# A minibinder against a Vibrio PD-(D/E)XK endonuclease-like protein

The surface covered by this binder is assembled from helices, a strand and their neighbouring loops, and it mixes aromatic and aliphatic side chains with acidic ones. It belongs to a PD-(D/E)XK endonuclease-like domain-containing protein from Vibrio.

Target sequence: MRTATKTYPFSASQFVTWGTHRSISQRIKGIIEHHAHHIAVSRYQLQSVPQPQNVYSWLNNENMPSVVRLATLAKSEENIAFLFRDLNLYGRIDQMYQYDGTFFLVDTKSHASPTFSDQLQLSFYSFILSRLGYRMAPAAFVRSCCGNQVHYEEVDIIPHDAMSEIIGEVE

Starting binder, 67 residues: MSESEKEFEEFLDNFPLSRRVRIFGRYVFSKGFKRKKKNLRRFLDFLKELGEVEVSEGSYEFLERIA

This is the structural model for those sequences.
């Protein structure tokens, strides 16, 4: 048992990266894709700026699901953190949208389809955000940038009580 | 425990899984997921990537049957 007065940082990548390896070039490519998308959504989906009705016309190649197109962008490329027991849980989310009072995440990846590690990462973010007071949807999206097209695929979020139990096993 | 849950636990017993990985498997198999089959396939791919286990086509076929 760790001492009661000390807290430990615990990142989203620490939670999900055991058993998963990415090359340096794949990591750099992912950063470029995230930055480009962040600029696009920030320019035309900022929550504090009125959005033109046709803002998504320049994103036609995006294949954005209707629930994402109709949602309000709440956060983009923002750091989140929550102290859970002695762990300072933290990470940086790609985008968080709000639709009908419920928040959901969109995460950009360079691989063709969602992996379990993607699901773990999104579940970790959702857990932090739920503890911060957001009403989180039971699903999120992986935005896959593989080849010439962008594909969104929905992934289920591990229930927050299960996440609490899993994170509680960290030593 | 349902018959499917018992079969899944017996499936996991065929691998030398760490405690954390077994906990993940249980929650992925839980009734709370609307895409249980797809989640189980992602979990099995994850086990394969860990390198701790040999994952056969029979393992994928088994999960498809019990999902």
């Amino acid at each position: 048992m760790r001492t009661a007065t000390k807290t430990y940082p615990f990142s989203a990548s620490q939670f999900v990266t055991w058993g998963t390896h990415r090359s340096i070039s794949q990591r750099i490519k992912g950063i470029i894709e995230h930055h480009a998308h962040h600029i696009a959504v920030s320019r035309y989906q900022l929550q504090s700026v009125p959005q033109p009705q046709n803002v998504y016309s320049w994103l036609n190649n995006e294949n954005m699901p209707s629930v994402v197109r109709l949602a309000t962008l709440a956060k983009s490329e923002e750091n989140i953190a929550f102290l859970f027991r002695d762990l300072n849980l933290y990470g940086r989310i790609d985008q968080m949208y709000q639709y009908d009072g419920t928040f959901f995440l969109v995460d950009t990846k360079s691989h063709a389809s969602p992996t379990f590690s993607d699901q773990l990462q999104l579940s970790f973010y959702s857990f932090i955000l739920s503890r911060l007071g957001y009403r989180m949807a039971p699903a999120a999206f992986v935005r896959s940038c593989c080849g010439n097209q962008v594909h969104y695929e929905e992934v289920d979020i591990i229930p927050h009580d299960a996440m609490s139990e899993i994170i509680g096993e960290v030593e | 425990m349902s018959e499917s849950e018992k079969e899944f636990e017996e499936f996991l017993d065929n691998f030398p899984l760490s405690r954390r990985v077994r906990i993940f498997g249980r929650y992925v198999f839980s009734k709370g997921f609307k895409r249980k089959k797809k989640n189980l396939r992602r979990f099995l791919d994850f086990l394969k990537e860990l390198g701790e286990v040999e994952v056969s086509e029979g393992s994928y076929e088994f999960l498809e049957r019990i999902a």

The binder's second and third helices lie across target Phe116, Leu120 and Ile166, while basic side chains reach target Glu153, Glu154, Asp156 and Glu169. All structures and binding effects described here are computed predictions, not measurements.

Each variant is made from, and compared with, the best design so far. Residues belong to the binder unless assigned to the target.

## R19N/V28L/F46L

In the second helix, Arg19 forms a salt bridge with target Glu169 and Val28 rests on target Phe116, as does Phe46 from the third helix. The computed result is weaker binding, and the starting design is kept. No reliable binding geometry emerges. Losing a charge pair or an aromatic ring could matter, but the effects cannot be separated.

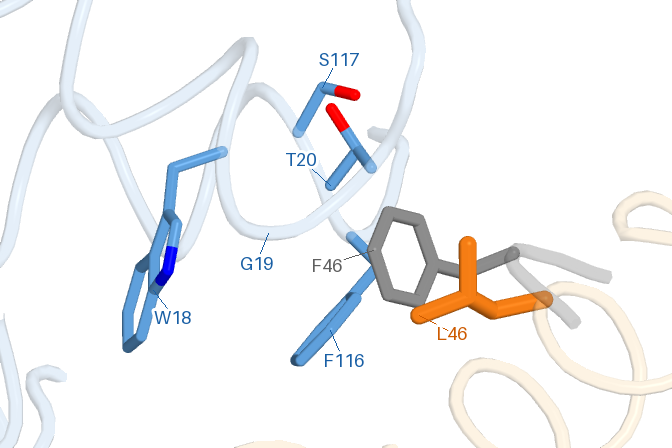
F46L near target Trp18 and Phe116, with the old side chain gray, the new one orange and target residues blue. Only one of the repeated predictions is pictured each time, with dashes for its possible hydrogen bonds; a bond that most other predictions lack is treated as absent in the text.

## R20F/F24M/R42F/E49A

In the second helix, Arg20 touches target Trp18, and Phe24 covers the nonpolar patch around target Leu120. In the third, Arg42 meets target Phe116 and Glu153, while Glu49 has no regular partner. With these replacements, the complex is predicted to be less stable, and they are dropped. The binder cannot be placed with confidence, so the loss of the Arg42 salt bridge is only one possible cause.

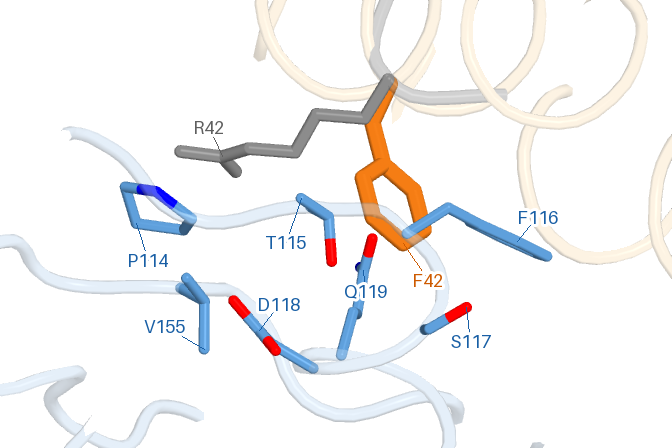
R42F, overlaid on the earlier pose, near target Pro114, Phe116 and Val155.

## R20K/F46L

Arg20 lies against target Trp18, and Phe46 against target Phe116. Swapping in lysine and leucine is expected to leave a weaker binder, so the starting design stands. The docking is again uncertain. Since charge is preserved, the shape of the guanidinium group or the phenyl ring may be what is missed.

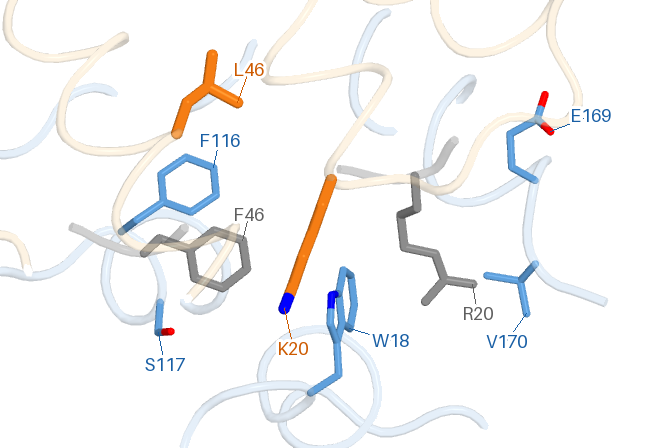
R20K/F46L, overlaid on the earlier pose, near target Trp18, Phe116 and Glu169.

## K31M/F33S

Lys31, in the second helix, makes no lasting contact, while Phe33, in the following loop, covers target Asp156, Ile158 and Pro159. For binding, the pair is predicted to be beneficial, and it is carried forward. Met31 now leans on target Ile158 and Ser33 hydrogen-bonds to target Asp156, although Arg35 loses a backbone hydrogen bond to that aspartate. The pair plausibly gives the nonpolar and the acidic residue each a suitable partner.

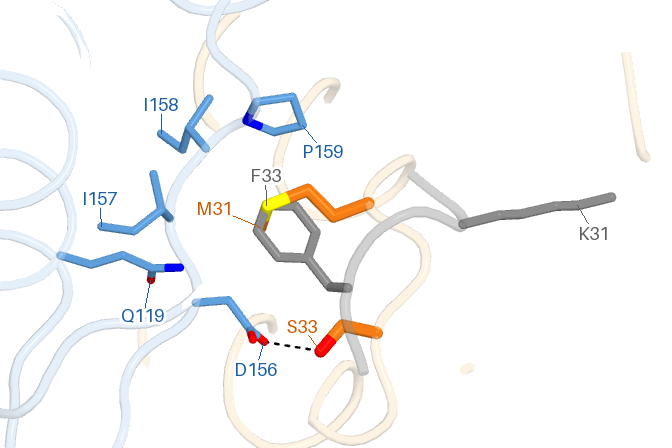
K31M/F33S beside target Asp156, Ile158 and Pro159.

## F24I

Phe24 sits centrally, touching target Phe15, Trp18, Phe116, Leu120 and Ile166. In the model, F24I renders the binder more potent at binding, and it is retained. Isoleucine keeps target Phe116, Leu120 and Ile166, and Asn39 regains a hydrogen bond to target Gln119. The compact, β-branched side chain may let the helices seat more comfortably.

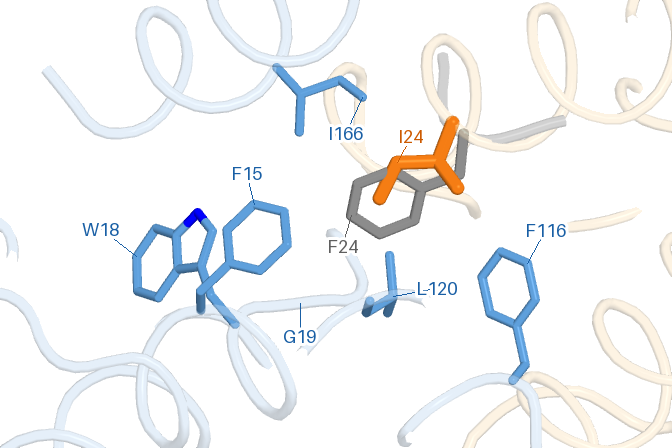
F24I among target Trp18, Phe116, Leu120 and Ile166.

## R42A/L50D

Arg42 lies along target Pro114 and Phe116, hydrogen-bonds to that proline's backbone and pairs with target Glu153. Leu50, further along the third helix, grazes target Thr20. The model suggests that R42A/L50D hinders recognition, and it is discarded. Ala42 retains only target Phe116, Asp50 brushes target Trp18, and Asn39 loses its bond to target Gln119. Removing arginine's polar contacts is a likely cost, though the new carboxylate may contribute.

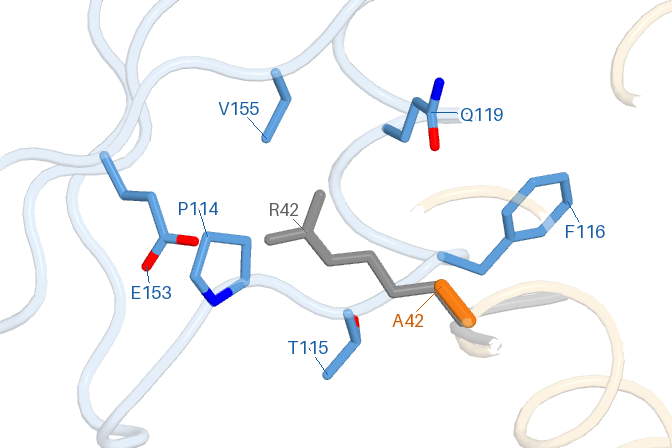
R42A near target Pro114, Phe116 and Glu153.

## Y27H

Tyr27, in the second helix, rests on target Ala162 and Glu165 and hydrogen-bonds to the latter. Computed binding is essentially unaltered by Y27H, so tyrosine stays. Histidine keeps the hydrogen bond and touches target Ala162 and Ile166, while Arg20 loses contact with that isoleucine. Either polar ring appears able to do the job.

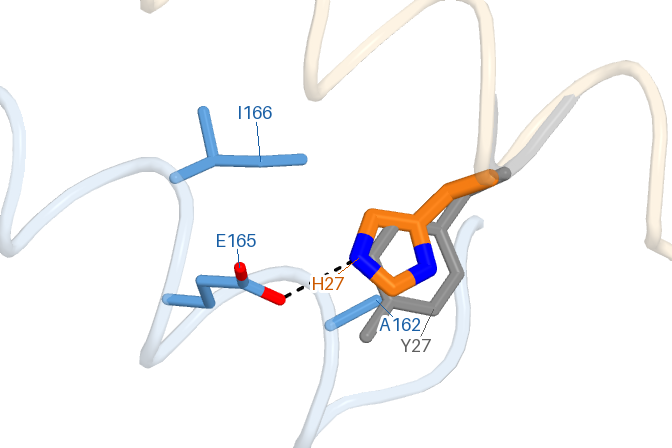
Y27H against target Ala162, Glu165 and Ile166.

## V21L

Val21, also in the second helix, has no consistent target partner. If the binder acquires V21L, the complex is expected to be about as stable as before, and the replacement is not adopted. Leucine reaches target Trp18, but this contact is perhaps too peripheral to matter.

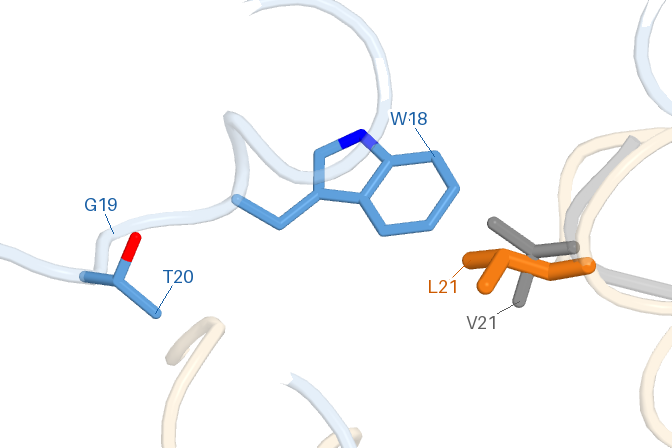
V21L beside target Trp18, Gly19 and Thr20.

## P16S/M31E

Pro16 lies in a loop without lasting target contact, and Met31 here touches target Asp156. Swapping in P16S/M31E leaves a much weaker predicted binder, which is set aside. Glu31 puts a negative charge beside target Asp156, Arg35 stops packing against target Glu154, and Asn39 loses its bond to target Gln119. Repulsion is the likeliest reason, although removing proline could also loosen the loop.

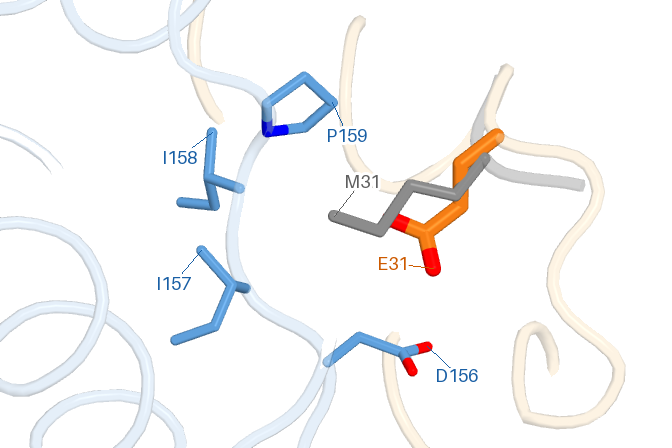
M31E near target Asp156 and Ile158.

## I23L

Ile23, in the second helix, lies against target Glu165 and Glu169. For modelled binding, I23L is beneficial, and it joins the best design so far. Leucine touches target Glu165 and Ile166, and Arg20 gains a hydrogen bond to the backbone of target Glu169. Moving the branch point outward seems to bring the side chain onto a more hydrophobic partner.

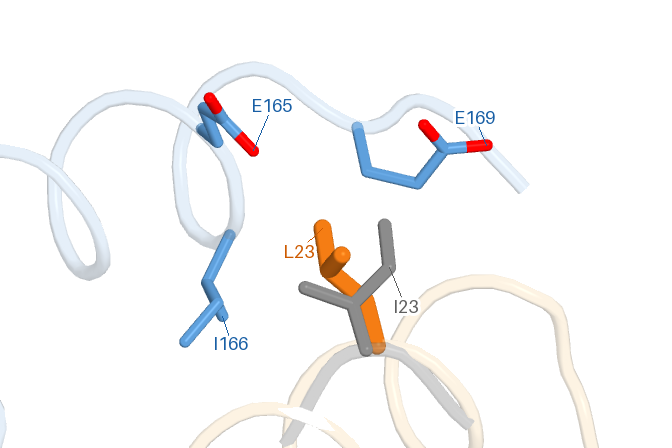
I23L against target Glu165, Ile166 and Glu169.

## V21L/L23I/I24M/S33F

Val21 now touches target Trp18, Leu23 meets target Glu165 and Ile166, Ile24 occupies the central nonpolar patch, and Ser33 bonds to target Asp156. These replacements are predicted to render the binder far less potent at binding, and none is kept. Ile23 trades target Ile166 for Glu169, Leu21 and Phe33 find no stable partners, and Arg20 loses its backbone bond. Met24 preserves the central contacts, and Met31 gains target Ile158. Undoing earlier replacements at positions 23 and 33 probably accounts for part of the loss.

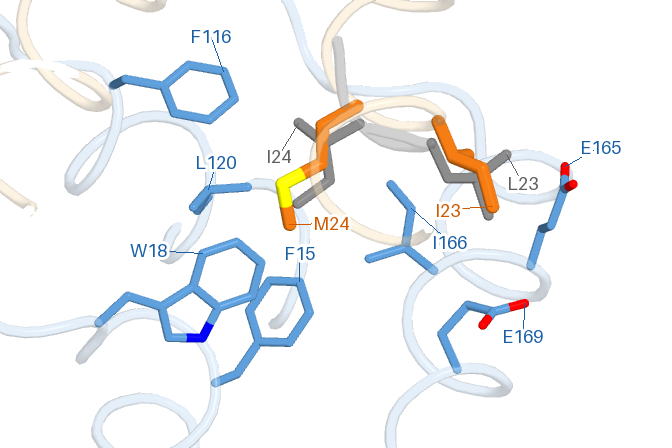
L23I/I24M near target Phe116, Leu120, Ile166 and Glu169.

## R35E/E49Y

Arg35, in the loop before the third helix, forms salt bridges with target Glu154 and Asp156, whereas Glu49 only skims target Thr20. The model suggests that R35E/E49Y severely hinders recognition, and it is rejected. Glu35 scarcely reaches target Asp156, and Tyr49 remains marginal. Charge reversal opposite an acidic strand is the probable cause.

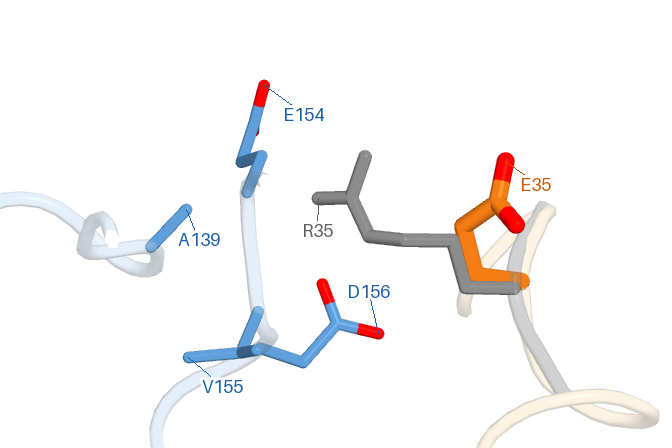
R35E facing target Glu154 and Asp156.

## R35V/F46L

Arg35 pairs with the same acidic strand, and Phe46 now covers target Trp18, Phe116 and Leu120. The calculation gives much weaker binding, so both residues stay. No dependable pose is found. Valine cannot form salt bridges and leucine offers less surface than phenylalanine, so either could be responsible.

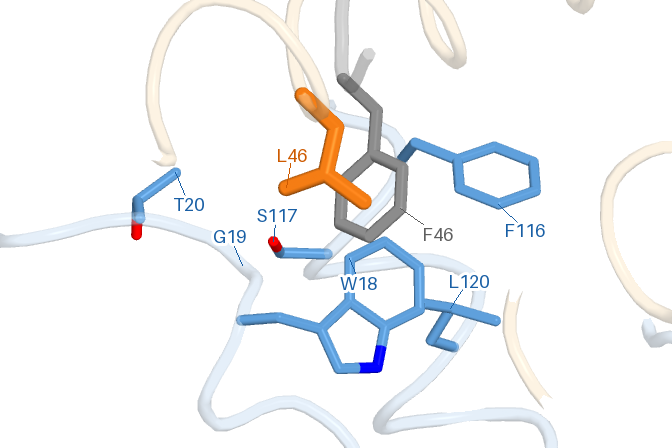
F46L near target Trp18, Phe116 and Leu120.

## D13E/I24L/R42W

Asp13, in the first helix, has no regular partner. Ile24 touches target Trp18, Phe116, Leu120 and Ile166, and Arg42 engages target Pro114, Phe116 and Glu153. With these replacements, the complex is expected to be far less stable, and they are abandoned. Trp42 keeps the backbone bond to target Pro114 and adds target Val155, but has no salt bridge. Leu24 loses target Trp18, Glu13 stays unengaged, and Arg20, Arg35 and Asn39 all shed contacts. A bulky, neutral indole may disturb the surrounding polar network.

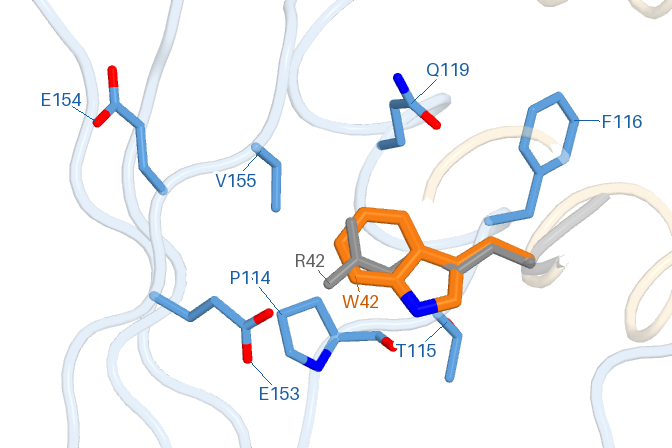
R42W among target Pro114, Phe116, Glu153 and Val155.

## V28I/R35K

Val28 touches target Phe116, and Arg35 bridges target Glu154 and Asp156. Swapping in these similar residues leaves a weaker binder in the model, and they are not retained. Lysine preserves the salt bridges and isoleucine adds target Ile158, so the contacts do not explain the decline.

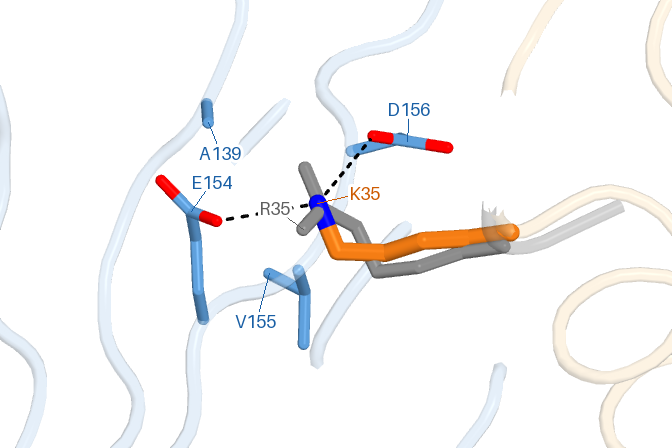
R35K facing target Glu154 and Asp156.

## S18Y/I24N/Y27R

Loop residue Ser18 has no persistent contact, Ile24 fills the central patch, and Tyr27 meets target Ala162, Glu165 and Ile166. For predicted binding, the combination is strongly detrimental, and it is dropped. The binder's placement becomes uncertain. Burying the polar amide of Asn24 among nonpolar side chains is a plausible penalty, though it is not tested alone.

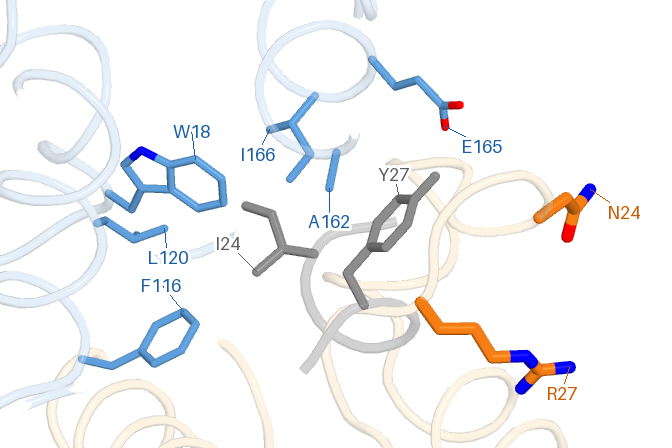
I24N/Y27R, overlaid on the earlier pose, near target Phe116, Leu120, Glu165 and Ile166.

## S4K/V21L/Y27H

Ser4, in the first helix, has no lasting contact. Val21 touches target Trp18, and Tyr27 rests on target Ala162 and Ile166 while bonding to target Glu165. The set renders the binder more potent in computed binding and is carried forward. His27 keeps tyrosine's contacts, Leu21 only brushes target Trp18, and Lys4 finds no partner. Elsewhere, Arg20 gains a salt bridge with target Glu171 and Met31 reaches target Ile158.

V21L and Y27H each appear neutral in an earlier background. Lys4 might add long-range attraction to the acidic surface, but the gain could equally arise from the combination.

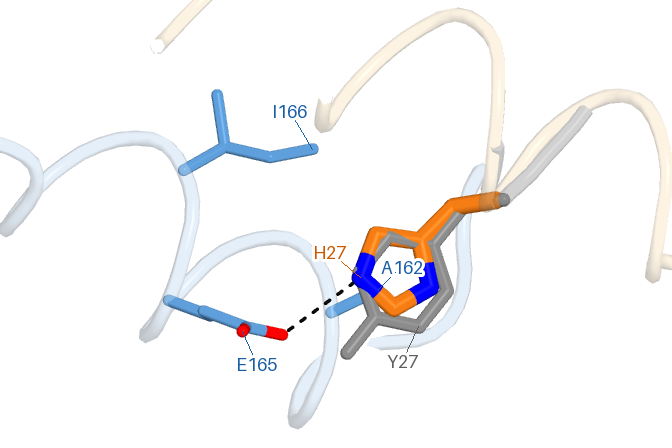
Y27H beside target Ala162, Glu165 and Ile166.

## S18D/H27Q/N39H/R42A

Ser18 grazes target Glu171, and His27 bonds to target Glu165. In the third helix, Asn39 bonds to target Gln119 and Asp156, and Arg42 to target Pro114 and Glu153. The model suggests that these replacements greatly hinder recognition, and they are discarded. Gln27 and Ala42 lose their predecessors' polar contacts, His39 bonds to target Asp156 but no longer to target Gln119, and Asp18 skims target Trp18. Arg20 also loses its bonds to the target backbone. The accumulated polar losses probably outweigh the new packing around His39.

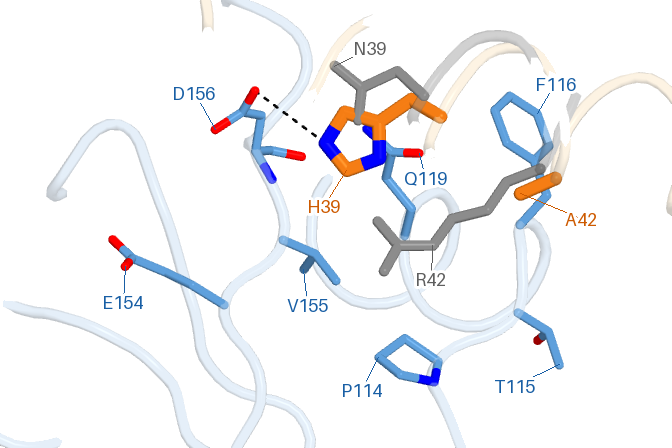
N39H/R42A near target Pro114, Phe116, Gln119 and Asp156.

## N14Q/F15L/R20V/E52Y

Asn14, in the first helix, and loop residues Phe15 and Glu52 lack regular target partners. Arg20 bonds to the backbone of target Ile166 and Glu169 and pairs with target Glu171. The computed result is tighter binding, and all four replacements are kept. Val20 gives up those polar contacts and nestles against target Glu169 and Val170, while the other new residues stay unengaged. Met31 exchanges target Pro159 for Ile157, and Arg19 and His27 lose some packing.

A small nonpolar side chain may cost less to immobilize and desolvate than arginine. Indirect effects of the other replacements are also possible, and the contacts do not settle the matter.

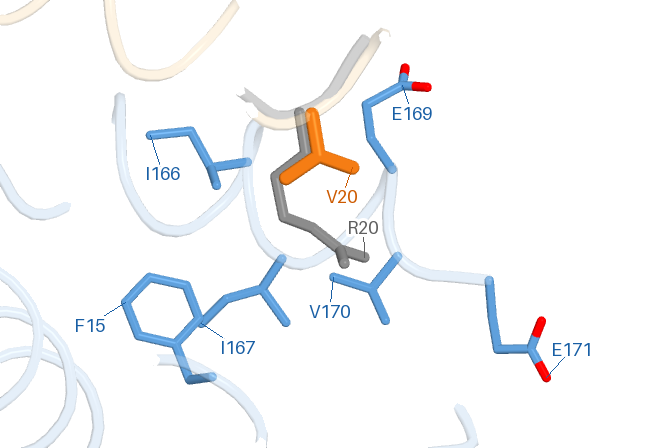
R20V near target Ile166, Glu169, Val170 and Glu171.

## The resulting design

The best design overall carries S4K/N14Q/F15L/R20V/V21L/I23L/F24I/Y27H/K31M/F33S/E52Y. It is predicted to bind far better than the starting design, with a confidently modelled interface.

Final sequence: MSEKEKEFEEFLDQLPLSRVLRLIGRHVFSMGSKRKKKNLRRFLDFLKELGYVEVSEGSYEFLERIA

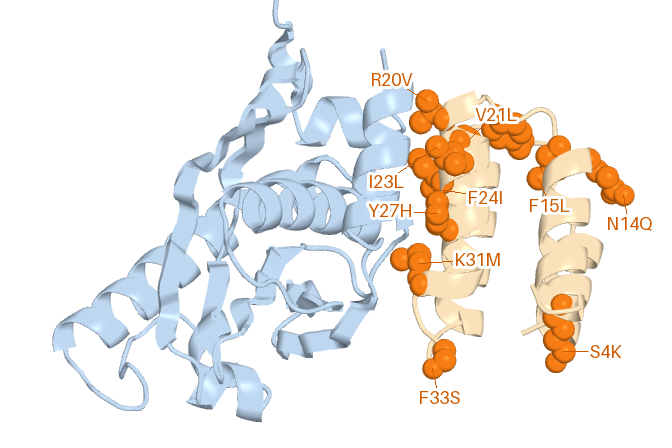
The final complex, with the target pale blue, the binder pale orange and side chains that differ from the start as orange spheres.

## What this target wants from a binder

The predictions favor a hydrophobic centre over target Trp18, Phe116, Leu120 and Ile166, supplied by binder Leu23, Ile24, Val28, Phe43 and Phe46. Shape seems to count for more than bulk: leucine over isoleucine at position 23 and isoleucine over phenylalanine at position 24 are the gains traceable to single replacements. Val20 and Met31 extend the nonpolar contact toward target Val170 and Ile158, although each arrives alongside other changes.

Around this centre, the predictions favor cations and hydrogen-bond donors. Arg19 pairs with target Glu169, Arg35 with target Glu154 and Asp156, and Lys38 and Arg42 with target Glu153. The amide of Asn39 links target Gln119 and Asp156, and either histidine or tyrosine at position 27 serves target Glu165.

The warnings all come from combined replacements and are correspondingly less certain. Predicted binding falls in variants that put an acid at position 31 or 35, place a polar residue at position 24, reduce Phe46 to leucine, or replace Arg35 or Arg42. The favored binder fits the nonpolar patch closely and keeps its arginines facing the acidic strand.